The target is a bacterial DUF306 domain-containing protein.

Target sequence: MRIKFILASLLLISFAASGTPPPLAGVVWQWHGSKYGNDTQAKPDDPTHYSLQLKKDGSVAARLDCNRGSGKWEESDGHKLKVEILTSTRAMCAPSSLDGKFTKDLAAVQSYLFKGGELYLQLKYDSGVMRFAKP

Starting minibinder sequence: QQQQQIRPFTPREIREFREVERDLVDEYLRRLGLTPEQRRQFFEYLRREIERNPNVSYFKVLREYRRRYLGQ

This is the structural model for those sequences.
């Protein structure tokens, strides 16, 4: 009569940290500045004055300092992104406003990536990167 | 010329932009089909340019490298 030894195998459960990126659509992204390919930069005094919301219906809502913009966006394979501000209010913002730079940067967006829970938009022709954070 | 208040990025913000720039450049080099040797040559070139100008844009370095060594 042979006694069978049952070896209990210890299963090592590796808990991998979830790296799920934040949703691109729905979030009201606040602009924290741009770094450009000519070694220049733009950093707003108040990121709450410069925001981008990419809505699930393909529309855009943007705060452009003292102005509000509306438009459209589209995403395609390989994290490609196009953003268009089609209409905006036309109030005269303060002389120090970055509304012009922010609007120009948005028009040049070609792609996006997430890093550290933040959204980065790459500009066309390797001309720079915009940084966005959640509220 | 816009003579607005130029607010500098903090050292931490610069580091985070550079990490993103590195990721974008690395993806770009792979899409160009550079050999492992060519990629190693680029990163050595980048290292030397950073020593000259610690704030240099990695995209600026990439554009100059392509023009000078890749005929693009």

Every structure and outcome here is computed, with designs judged at their predicted interface rather than measured.

## Mutant 1

We begin with D23N, in the binder's first helix, and predicted binding is about unchanged. The aspartate's salt bridge to target K115 disappears, but binder E19 picks up that lysine, which may compensate. The starting design remains our parent.

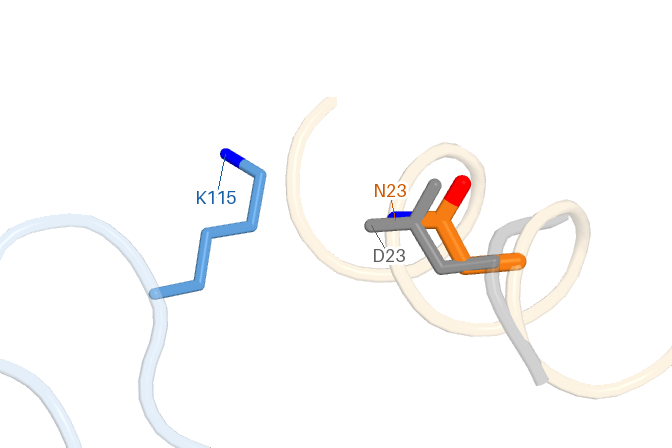
D23N beside target K115, with the old side chain gray, the new one orange and the target blue. Throughout, dashed lines are the polar contacts of just the one model drawn; some don't hold up in repeat predictions, and the text doesn't count them.

## Mutant 2

E21L/S57D/L62F is a far poorer predicted binder, with no reliable placement on the target. Leucine cannot keep E21's salt bridge to target K35. Binder S57 had a backbone hydrogen bond with target D39, so an aspartate there may be repelled, while L62 only grazed target D126. We cannot separate the three effects.

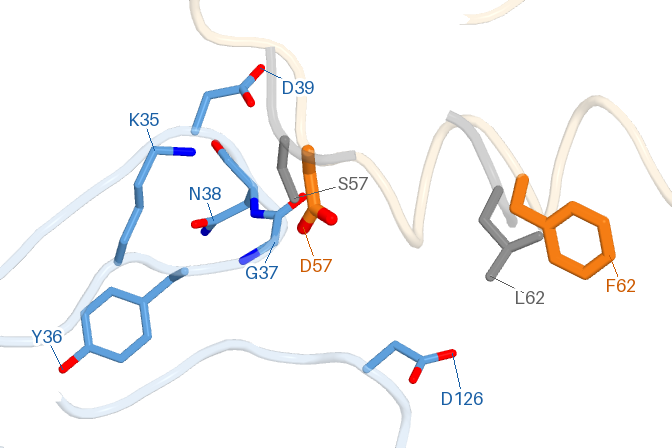
S57D and L62F laid onto the parent's pose, near target G37, D39 and D126.

## Mutant 3

Q2M/F17L gives a poorer predicted binder. Position 2 makes no lasting contact either way. In the first helix, F17 lay against target S34, K35, Y120, V129 and R131, whereas leucine reaches only K35 and Y120. This broad patch of strands probably suits an aromatic ring.

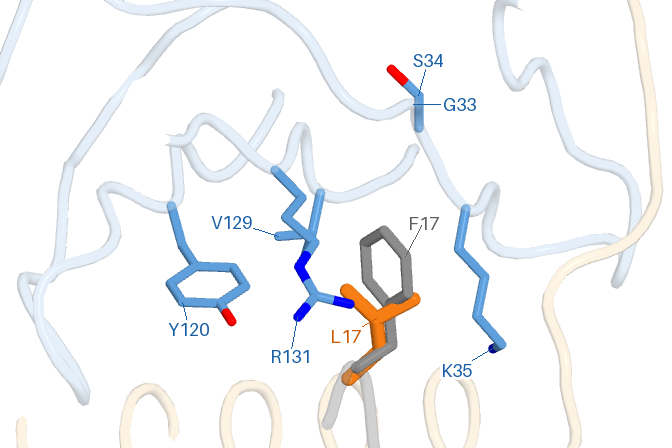
F17L among target S34, K35, Y120, V129 and R131.

## Mutant 4

Q4F, in the binder's opening loop, makes a better predicted binder and becomes the parent. The glutamine touched target L98, yet the phenylalanine finds no stable partner, so its own contacts don't explain the gain. Elsewhere, binder F9 adds a backbone hydrogen bond with target Q41.

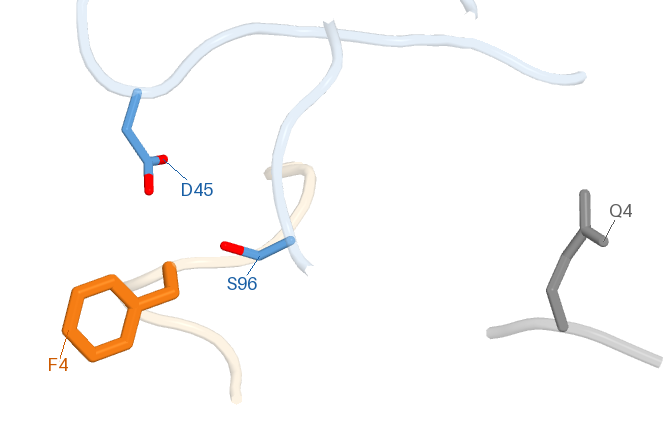
Q4F near target D45 and S96, with the old binder laid onto the new pose.

## Mutant 5

With F9L/K60R we get a much poorer predicted binder. The loop residue F9 covered target G33, S34, K35, Q41 and K43. The pose now shifts, leucine lies toward target D39 and T40, and salt bridges to target D45 and K43 break. Binder R60 merely brushes target D126. The lost ring may have held the loop in place.

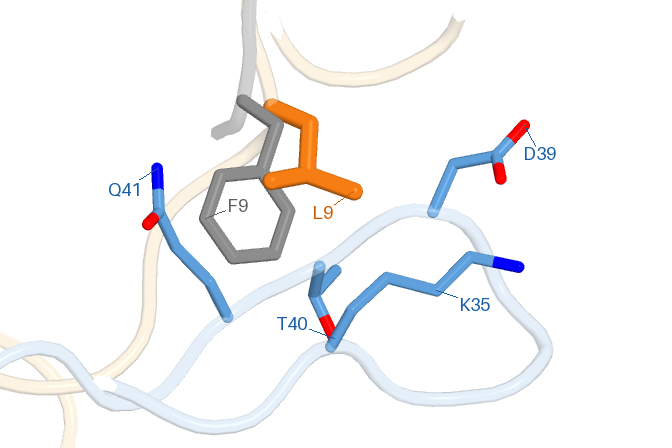
F9L by target K35, D39, T40 and Q41, with the old binder laid onto the new pose.

## Mutant 6

E19R/D23Y, in the first helix, is a poorer predicted binder. Tyrosine rests on target L113 but gives up the salt bridge to target K115, while arginine brings a positive charge beside that lysine. Trading attraction for repulsion plausibly explains the loss.

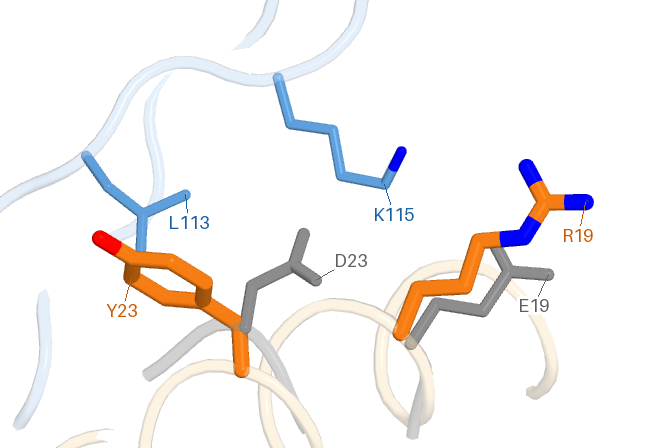
D23Y and E19R beside target L113 and K115.

## Mutant 7

Y28K/K60R yields a better predicted binder, and we carry both mutations forward. Neither position had a steady contact in the parent. In a shifted pose, K28 on the first helix forms a salt bridge with target D126, and R60 on the third forms one with target D39. Matching these acidic loops with positive charges probably helps, though neither mutation is tested alone.

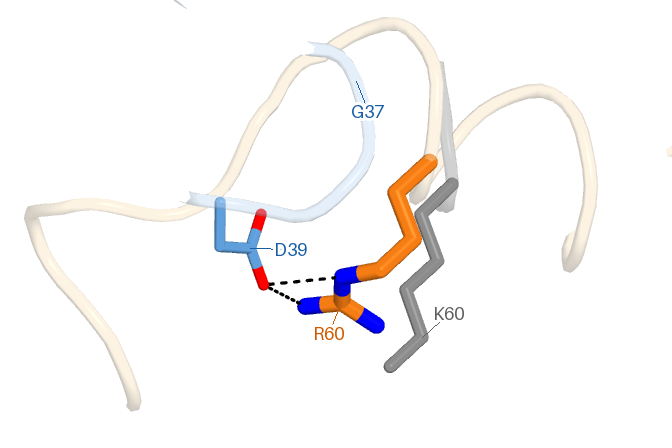
K60R near target G37 and D39, with the old binder laid onto the new pose.

## Mutant 8

F9Y/F17N/F59I leaves us a far poorer predicted binder, whose position cannot be confidently modelled. In the parent, F9 lies on the target around G33 and Q41, F17 around K35 and V129, and F59 on D126 and V129. Altering all three rings likely disrupts too much packing.

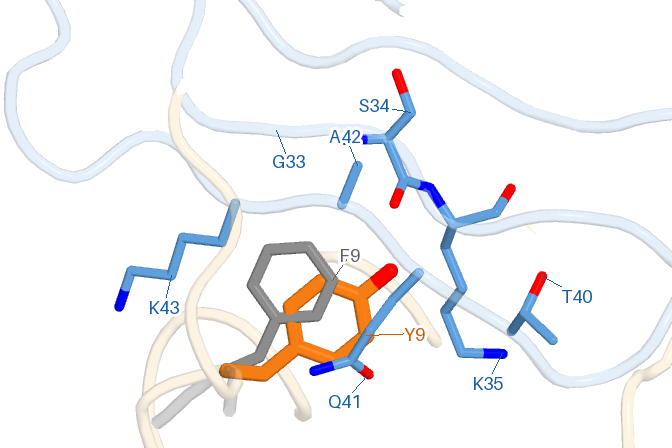
F9Y laid onto the parent's pose, near target G33, S34, Q41 and K43.

## Mutant 9

I6G/L32M is neither a better nor a poorer predicted binder, so the parent stays. Glycine loses I6's packing on target Q41, but binder Q3 and Q5 now hydrogen-bond to that residue's backbone, suggesting an adaptable loop. Binder position 32 has no steady contact before or after.

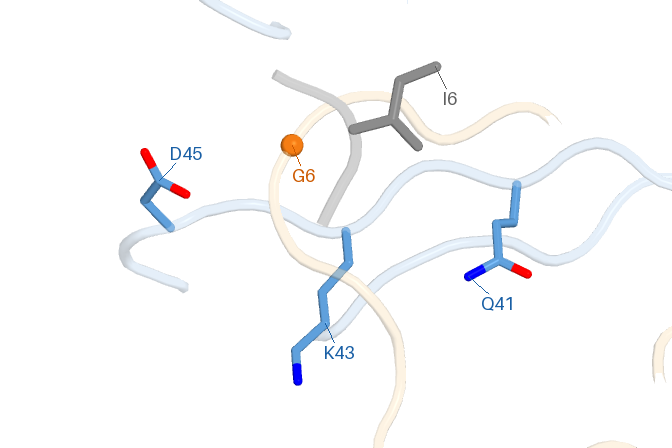
I6G near target Q41, K43 and D45.

## Mutant 10

F4L/D23S/L24M comes out as a poorer predicted binder. Binder F4, which by now rests on target P95 and S96, gives way to a leucine touching target K101. Serine drops the salt bridge to target K115, and methionine keeps target Q122 but trades L113 for V129. Any of these could contribute.

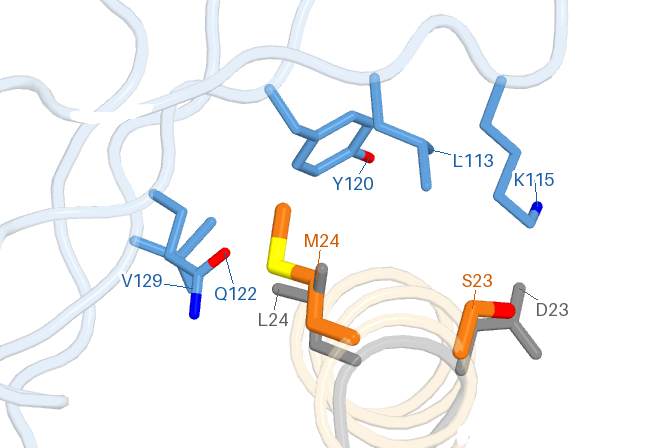
L24M and D23S among target L113, K115, Q122 and V129.

## Mutant 11

T35S leaves predicted binding about where it was, and is not kept. Neither side chain engages the target from this binder loop.

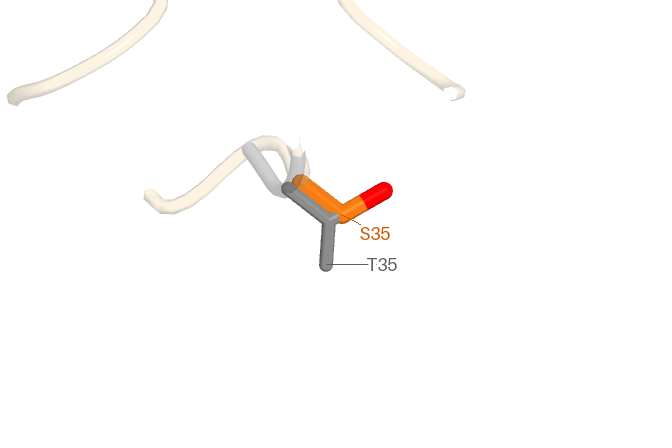
T35S, with no target residue close enough to draw.

## Mutant 12

R12Q/E16A/D23I, all in the first helix, produces a better predicted binder and is our new parent. Position 12 has no steady partner either way. Alanine sacrifices a salt bridge to target R131 but removes a negative charge near target E118. Isoleucine replaces the salt bridge to target K115 with packing, which lysine's long hydrocarbon stem allows. Less repulsion, new packing or both may account for the gain.

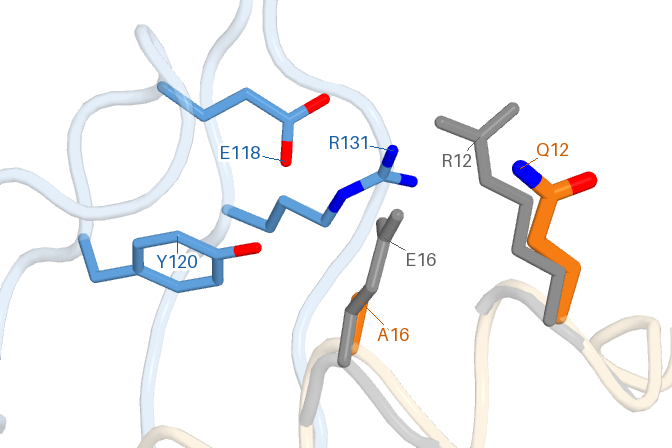
E16A and R12Q near target E118, Y120 and R131.

## Mutant 13

E21V/K28Q/R60M is a much poorer predicted binder. Valine loses the salt bridge to target K35, methionine loses the one to target D39, and glutamine holds target D126 by just a hydrogen bond. Nearby backbone hydrogen bonds go too. Together, these charge pairs appear to matter a great deal.

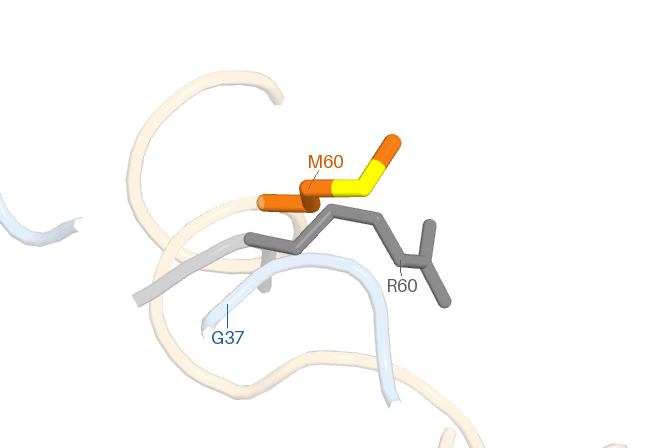
R60M near target G37, with the old binder laid onto the new pose.

## Mutant 14

With I14R we have a comparable predicted binder, and keep the parent. Neither isoleucine nor arginine makes a lasting target contact from this spot on the first helix.

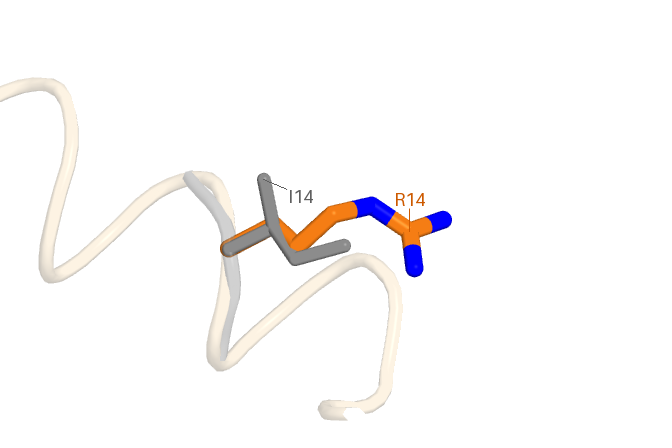
I14R, with no target residue near enough to show.

## Mutant 15

I6G/R22K/T35S makes little difference to predicted binding and is set aside. Glycine again gives up packing on target Q41, and the loop rearranges its backbone hydrogen bonds, with binder Q5 now reaching target K43. Binder positions 22 and 35 remain unengaged.

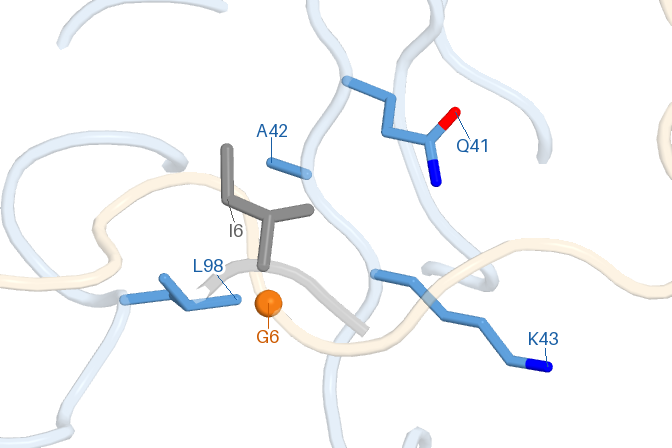
I6G near target Q41, A42, K43 and L98.

## Mutant 16

E13G/F17E/L24K gives a far poorer predicted binder, with no dependable pose. Glycine removes E13's salt bridges to target K43 and R131 and may loosen the helix. The other mutations put charges where F17 covered target V129 and its surroundings and L24 met target L113, probably a costly mismatch.

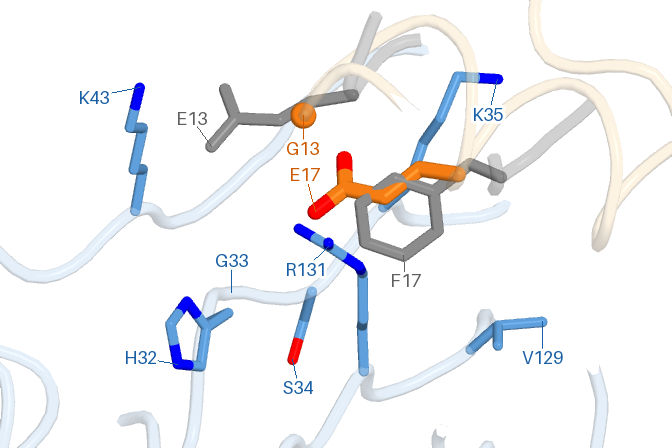
F17E and E13G laid onto the parent's pose, near target K35, K43, V129 and R131.

## Mutant 17

F4Q restores the original glutamine and is about as good a predicted binder as the parent, which we retain. Packing on target P95 and S96 vanishes at no clear cost, so the earlier benefit of phenylalanine may depend on the rest of the sequence.

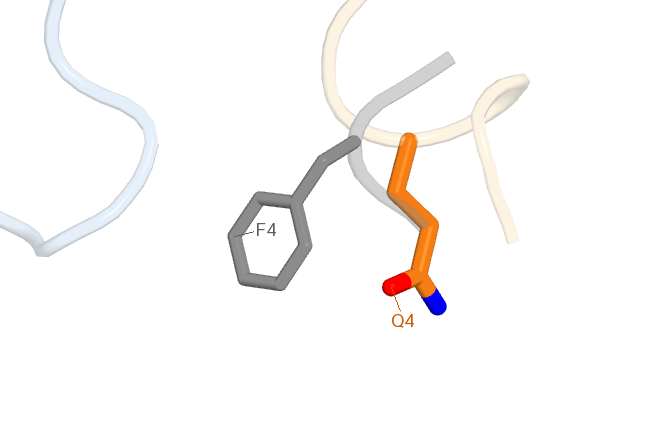
F4Q with the old binder laid onto the new pose and no target residue close enough to draw.

## The overall picture

The best design is mutant 12, which carries Q4F/R12Q/E16A/D23I/Y28K/K60R. It is a far better predicted binder than the start, with a confidently modelled interface.

Final sequence: QQQFQIRPFTPQEIRAFREVERILVDEKLRRLGLTPEQRRQFFEYLRREIERNPNVSYFRVLREYRRRYLGQ

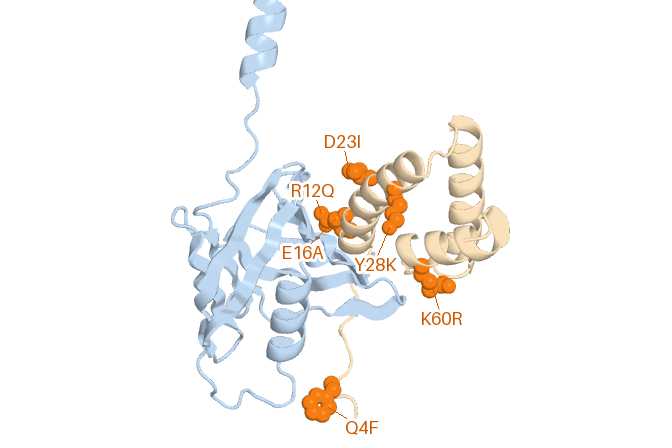
The final complex, with the target pale blue, the binder pale orange and the side chains that differ from the start as orange spheres.

So what does this target want? The predictions favor nonpolar side chains across its strands: phenylalanines at binder positions 9, 17 and 59, supported by V20 and L24. Around these they favor matched charges, with binder E13 facing target K43 and R131, binder E21 facing target K35, and binder K28 and R60 facing target D126 and D39, respectively. Small, neutral A16 and nonpolar I23 also suit the binder, while its E19 pairs with target K115. Binder positions 6, 14, 22, 32 and 35 tolerate the substitutions tried.

Most of this evidence comes from combined mutations, so individual roles remain inferences. With that caution, the predictions argue against shrinking the central rings, putting charges into the nonpolar patch, stripping the salt bridges to target K35, D39 and D126, or placing like charges beside target D39 and K115.